The target was holo-[acyl-carrier-protein] synthase from the Terrabacteria group.

Target sequence: MITGIGVDIVDLARFDRAITRTPKLVPRLFAESERDLPLHSLAARFAAKEAVIKALGRADVVRAIDIEVVSDEHGNPSLHLHGAVAELAAQRGIRHWHLTMTHDAGVACAFVVAETEDAR

Starting minibinder sequence: GKDRVKARIEKAIKVDEDGEPYPRYTIYIYWTKTPGDDILMEVYVGKNAYKKAKKAAKKIVKELNESQQ

Predicted structure:
Amino acid sequence: MITGIGVDIVDLARFDRAITRTPKLVPRLFAESERDLPLHSLAARFAAKEAVIKALGRADVVRAIDIEVVSDEHGNPSLHLHGAVAELAAQRGIRHWHLTMTHDAGVACAFVVAETEDAR
Amino acid sequence: GKDRVKARIEKAIKVDEDGEPYPRYTIYIYWTKTPGDDILMEVYVGKNAYKKAKKAAKKIVKELNESQQ
């Protein structure tokens, strides 16, 4: 059962300005595994983190660094949640996260679906 | 760069799945020379959410400005 949906769009030029002005934003927002990526990939991952926040809705605390995007051996992205975000997802019975990301026309976009196991 | 990071806390009244209103506090950072380039950092809801958001915002600003001398 779908329990949440989130979408977010990040302007690439605006995001570039932010991380250029304040390089410490990168380690503050991104896990170590995410930091070596090009601008459009970092922006898409930031959009993914914000999309997860929207999909969770009411939550006590959500931090971008606790939402990690991990690529598998085929380059497919998946969500790894940590800390309070992981605990909240578990409490809500969220078993599956679906993520897609894209960039075009100067923006990056991420779309996220949160799914529980159907209760019987 | 030379831009100083600042934070603001945005309050919004949201409605939960039961139709009950609740406040949501969102921490944004921004730069004094281009304040419209803000970035969402953290979200707080629930008991003492504003107090927690204020504390977190101060910590975020301190951490992000340390590299600017």
């Amino acid at each position: 059962m779908i329990t949440g949906i989130g979408v977010d769009i990040v302007d690439l030029a605006r995001f570039d300005r932010a991380i250029t002005r304040t390089p410490k934003l990168v380690p503050r927002l991104f896990a170590e595994s995410e930091r070596d990526l090009p601008l459009h990939s970092l922006a898409a991952r930031f959009a993914a983190k914000e999309a997860v926040i929207k999909a969770l809705g009411r939550a006590d605390v959500v931090r971008a660094i606790d939402i990690e995007v991990v690529s598998d051996e085929h380059g497919n992205p998946s969500l790894h949640l940590h800390g309070a975000v992981a605990e909240l997802a578990a409490q809500r019975g969220i078993r599956h996260w679906h993520l897609t990301m894209t960039h075009d026309a100067g923006v990056a976009c991420a779309f996220v679906v949160a799914e529980t196991e159907d209760a019987r | 760069g030379k831009d100083r990071v600042k934070a603001r806390i945005e309050k919004a009244i949201k409605v939960d799945e039961d139709g009950e209103p609740y406040p949501r506090y969102t921490i944004y950072i921004y730069w004094t020379k281009t304040p419209g380039d803000d970035i969402l950092m953290e979200v707080y809801v629930g008991k003492n959410a504003y107090k927690k958001a204020k504390k977190a915002a101060k910590k975020i600003v301190k951490e992000l400005n340390e590299s600017q001398q």

Every structure and every effect on binding described here was computed rather than measured.

## Mutant 1: E66→Q

The binder's loop residue E66, which formed a salt bridge with the target's K24, became glutamine. Predicted engagement of the target stayed about the same, so the starting design remained the baseline, the best design so far and the parent of the next mutant. Q66 made a backbone hydrogen bond to K24 instead, suggesting that the charge pair was dispensable.

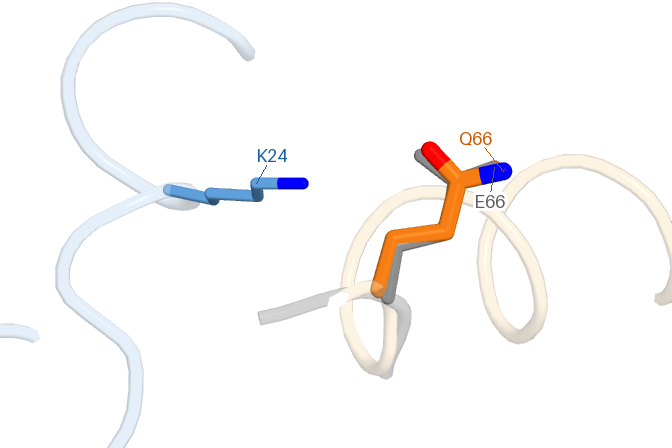
E66→Q is shown beside target K24, with the old side chain gray, the new one orange and the target residue blue. Throughout, dashed lines are the polar contacts of just the one model drawn; the description keeps to bonds found in a majority of the models.

## Mutant 2: E66→S

The same glutamate, paired with target K24, was changed to the much shorter serine. This mutant was predicted to bind on par with the baseline and was not kept. S66 hydrogen-bonded to K24, partly through backbone atoms. Elsewhere, binder L64 gained contact with target R28, while binder W31 lost contact with target L25. Side-chain length seemed to matter as little as charge here.

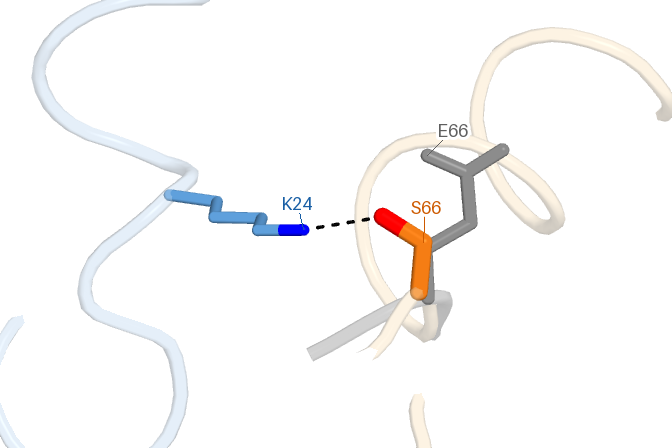
E66→S is shown with target K24.

## Mutant 3: D3→L

Binder D3, in a loop, lay against target R21 and formed a salt bridge with it. The D3→L mutant showed essentially unchanged binding in the model, and the baseline stood. Leucine still touched R21 but could not pair with its charge, and binder W31 lost its packing against target T22. The bridge may have been redundant, since binder D37 also paired with R21.

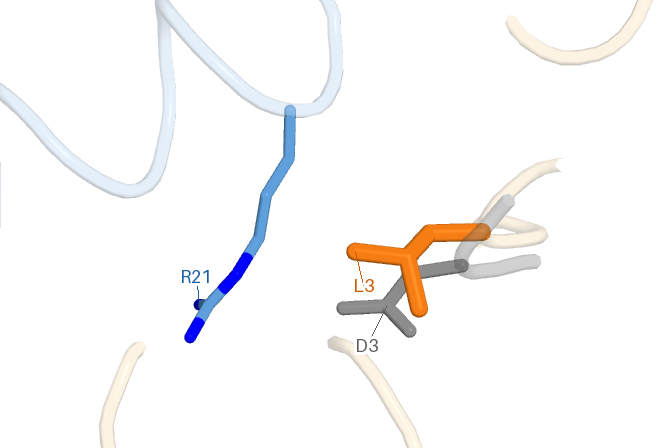
D3→L is shown with target R21.

## Mutant 4: D37→T

Binder D37, another loop aspartate, rested against target R14 and formed salt bridges with target R17 and R21. Changing it to threonine was computed to destabilize binding, so D37 stayed. The mutant could not be placed on the target with confidence, leaving its contacts unknown. Plausibly, this cluster of arginines needed a negative charge that threonine could not supply.

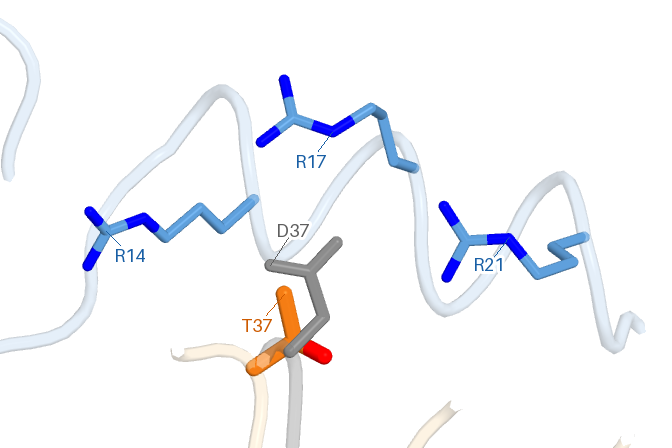
D37→T is shown with target R14, R17 and R21.

## Mutant 5: I39→T

I39, on the binder's third strand, nestled against target F15, A18 and F46. For predicted binding, I39→T was detrimental, and it was dropped. Threonine reached only F46, although binder V45 gained a backbone hydrogen bond with target A59. Both side chains are β-branched, but threonine is shorter and polar, which probably made it a poor cover for this hydrophobic patch.

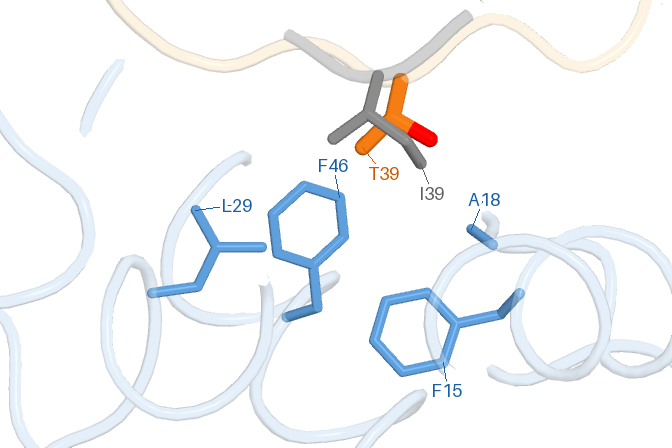
I39→T is shown with target F15, A18, L29 and F46.

## Mutant 6: Y44→L

Farther along that strand, binder Y44 leaned on target V61. With leucine there, modelled engagement remained much as before, and the baseline was retained. L44 only grazed target D60, and binder V45 lost contact with target R58. The ring's contact with V61 therefore appeared to contribute little.

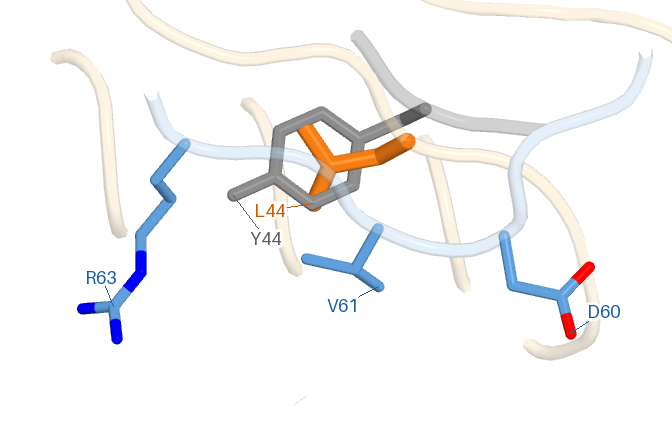
Y44→L is shown with target D60, V61 and R63.

## Mutant 7: I29→V

I29, on the binder's second strand, sat against target L25 and was shortened to valine. The mutant was predicted to bind more tightly and became the new baseline. V29 scarcely reached L25. Binder L64 gained contact with target R28, while binder V5 lost contact with target T22. A smaller residue may have let its neighbours settle more favorably, but the contacts alone did not explain the gain.

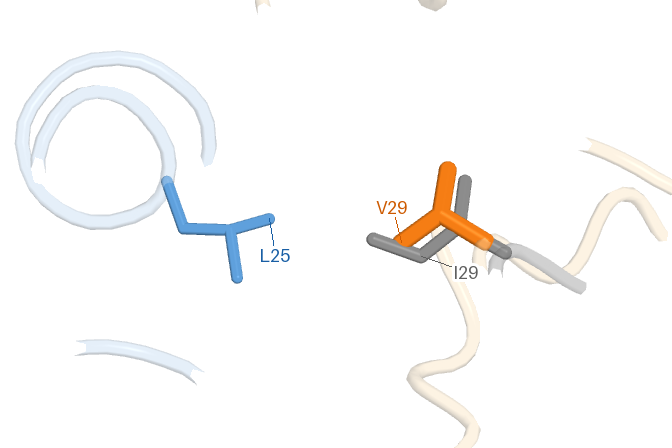
I29→V is shown with target L25.

## Mutant 8: I60→A

In this baseline, I60 on the binder's helix lay against target R28. The I60→A mutant showed far poorer predicted binding and was discarded. Alanine hardly met R28. Arginine has a hydrocarbon stem as well as a charged tip, and isoleucine's bulk may have supported that stem. It may also have helped seat the helix within the binder.

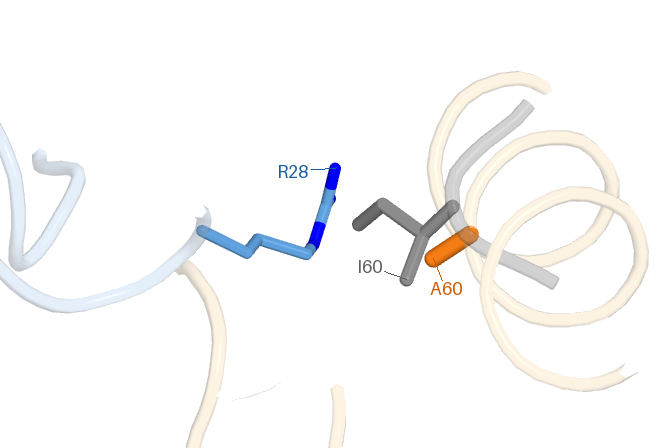
I60→A is shown with target R28.

## Mutant 9: D38→H

The binder's loop residue D38, salt-bridged to target R14, became histidine. The change was predicted to be destabilizing for binding and was not carried forward. H38 merely brushed R14. Binder V5 regained contact with target T22, and binder L64 lost contact with target R28. Histidine is mostly uncharged at neutral pH, so the missing charge pair was the likely cause.

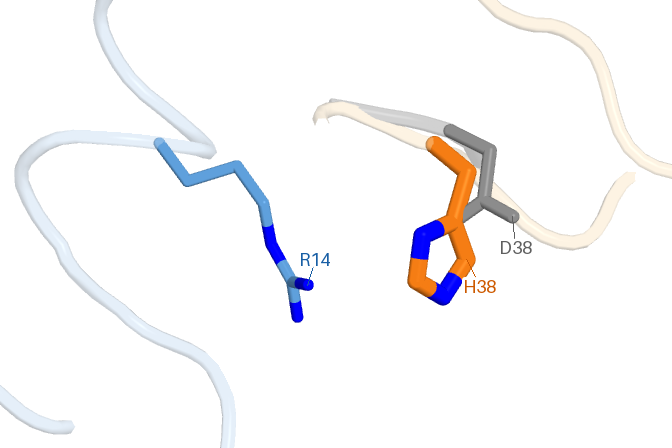
D38→H is shown with target R14.

## Mutant 10: V45→S

Binder V45, in the loop after the third strand, touched target R58 and shared a backbone hydrogen bond with target D60. For modelled binding, V45→S was beneficial, and it joined I29→V in the baseline. Serine kept the D60 bond and added a hydrogen bond to the backbone of target A59, while binder D16 now lay against R58. A small hydroxyl-bearing side chain apparently suited the polar backbone of this target loop better than valine did.

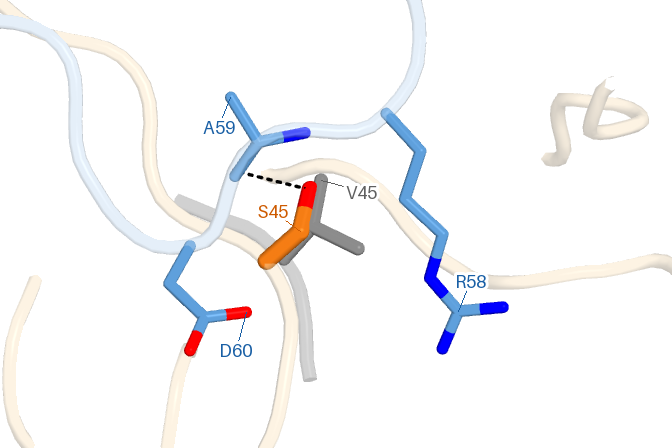
V45→S is shown with target R58, A59 and D60.

## Mutant 11: L64→E

L64, on the binder's helix, was tucked among target T22, K24, L25 and R28. With glutamate there, predicted engagement waned sharply, and leucine was kept. E64 formed a salt bridge with R28 but gave up the packing. Binder E42 lost its own bridge to R28, binder M41 its backbone bond with target A64, and binder D16 its packing against target R58. The new charge pair probably could not repay the loss of a nonpolar anchor.

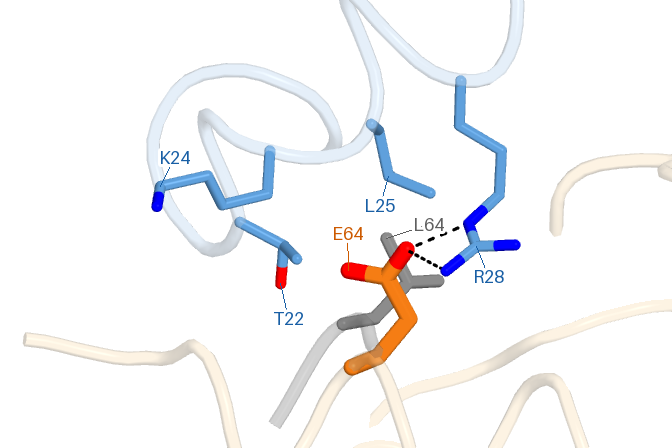
L64→E is shown with target T22, K24, L25 and R28.

## Mutant 12: Y22→F

Y22, on the binder's second strand, rested on target R58 and hydrogen-bonded to its backbone. Y22→F removed only the hydroxyl group. The mutant was predicted to bind more loosely than the baseline and was set aside. F22 still lay against R58 but made no hydrogen bond, and binder D16 lost its packing there. This suggested that the hydroxyl itself helped hold the target loop.

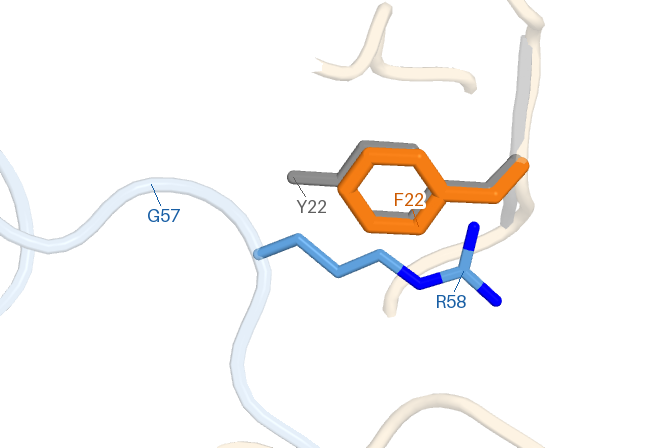
Y22→F is shown with target G57 and R58.

## Mutant 13: E42→K

E42, on the binder's third strand, formed salt bridges with target R28 and R63 and lay along R63. The charge-reversed E42→K mutant showed much poorer computed binding and was rejected. Lysine touched target V61 and R63 but formed no bridges. Binder M41 lost its backbone bond with target A64, and a backbone bond to target R14 shifted from binder G36 to D38. A positive charge between arginines likely turned attraction into repulsion.

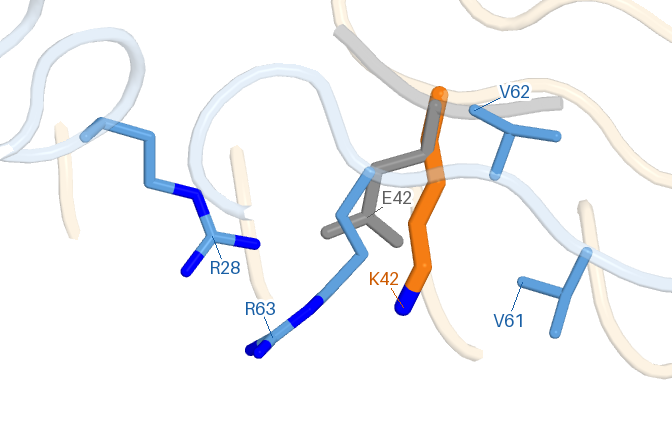
E42→K is shown with target R28, V61, V62 and R63.

## Mutant 14: E66→L

In the current baseline, the binder's loop residue E66 only skimmed target K24. Changing it to leucine was predicted to be neutral for binding, so the baseline held. L66 made a backbone hydrogen bond to K24, as glutamine and serine had. Such a bond needs no particular side chain, which may explain the position's tolerance.

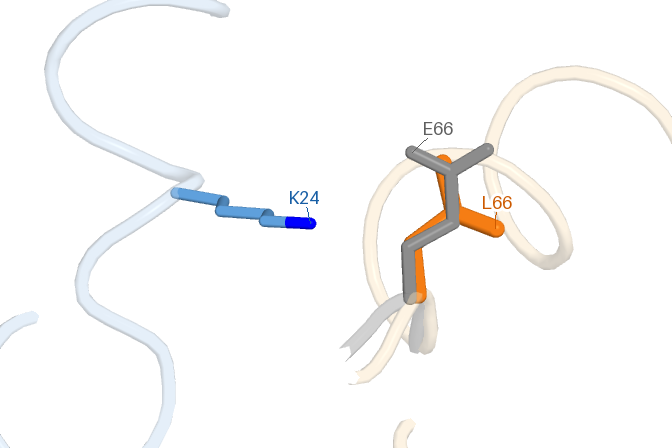
E66→L is shown with target K24.

## Mutant 15: Y22→D

Binder Y22, with its ring against target R58 and its hydrogen bond to that backbone, became aspartate. For predicted binding this was strongly detrimental, and tyrosine stayed. D22 formed a salt bridge with R58, but binder D16 lost its own. Binder T34 also lost packing against target R21, and binder M41 its backbone bond with target A64, though binder V5 and S45 gained contacts with target T22 and A59, respectively. Aspartate seemingly just traded one bridge for another while sacrificing both ring and hydroxyl, consistent with a larger penalty than phenylalanine's.

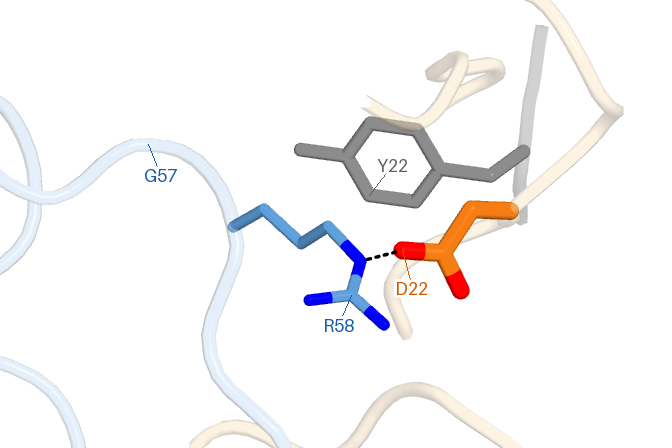
Y22→D is shown with target G57 and R58.

## Mutant 16: V29→T

V29, on the binder's second strand and in marginal contact with target L25, became the similarly shaped threonine. Modelled engagement persisted about unchanged, and valine remained in the baseline. T29 likewise just grazed L25, and binder D38 gained a backbone hydrogen bond to target R14. Together with I29→V, this suggested that size mattered more than polarity here.

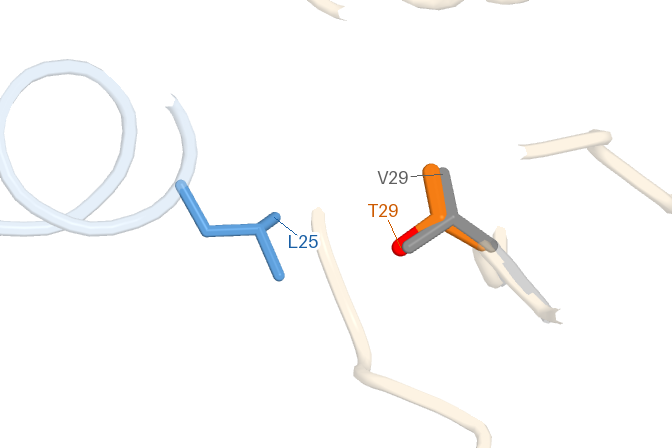
V29→T is shown with target L25.

## Mutant 17: E42→F

Binder E42, the strand residue bridging target R28 and R63, became phenylalanine. The mutant was predicted to bind far more loosely than the baseline and was not adopted. F42 lay against R63 without either bridge. Binder L40 and S67 gained packing against target E50 and K24, while binder D16, T34 and M41 lost it against target R58, R21 and R28, respectively. Since both a neutral and a positive replacement fared badly, the negative charge was probably what mattered.

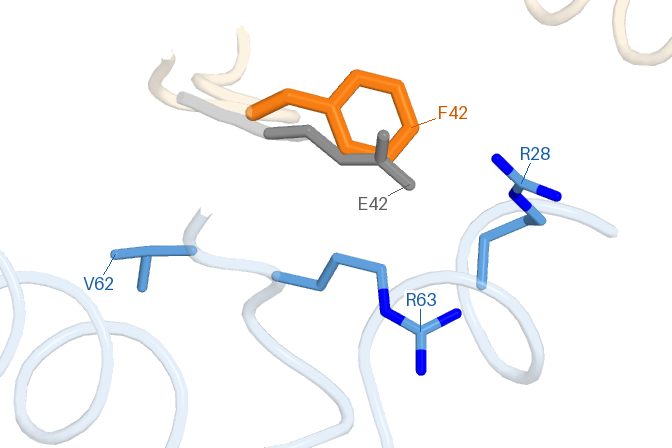
E42→F is shown with target R28, V62 and R63.

## The final design and what the target favored

The best design carried I29→V and V45→S. It was predicted to bind far better than the start, with a confidently modelled interface.

Final sequence: GKDRVKARIEKAIKVDEDGEPYPRYTIYVYWTKTPGDDILMEVYSGKNAYKKAKKAAKKIVKELNESQQ

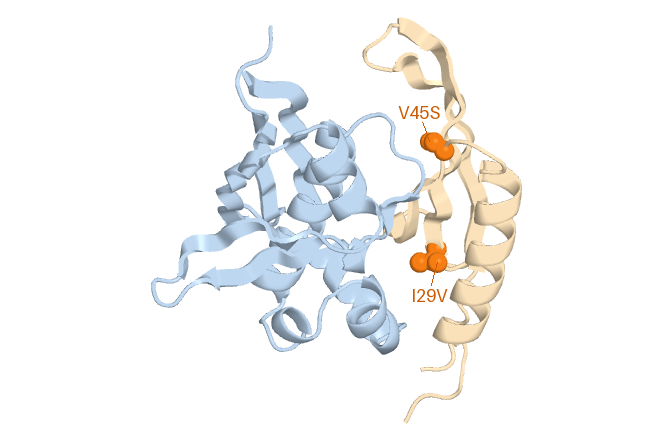
The final complex is shown with the target pale blue, the binder pale orange and the side chains changed by I29→V and V45→S as orange spheres.

The predictions favored acidic binder residues facing the target's arginines: D37 at R17 and R21, E42 between R28 and R63, and D38 near R14, although that last bridge was absent from the final model. They also favored substantial nonpolar binder side chains, with I39 on target F15, A18 and F46, I60 on target R28, and L64 among target T22, K24, L25 and R28. At the target's loop around R58 and A59, they preferred hydroxyls able to reach the backbone, supplied by binder Y22 and S45.

In the model, binder M41, V43 and S45 paired backbone to backbone with target A64, V62 and D60, and binder W31 covered target A18, R21, T22 and L25, but no mutant isolated those contributions. Binder position 29 did best with a small residue such as valine or threonine, while positions 3, 44 and 66 tolerated the changes tried.

The predictions argued against removing the key acids, shrinking the hydrophobic anchors or dropping the hydroxyl of binder Y22. They also argued against adding an acid merely because an arginine was near: at binder positions 22 and 64, each new salt bridge came with the loss of packing and of an existing bridge.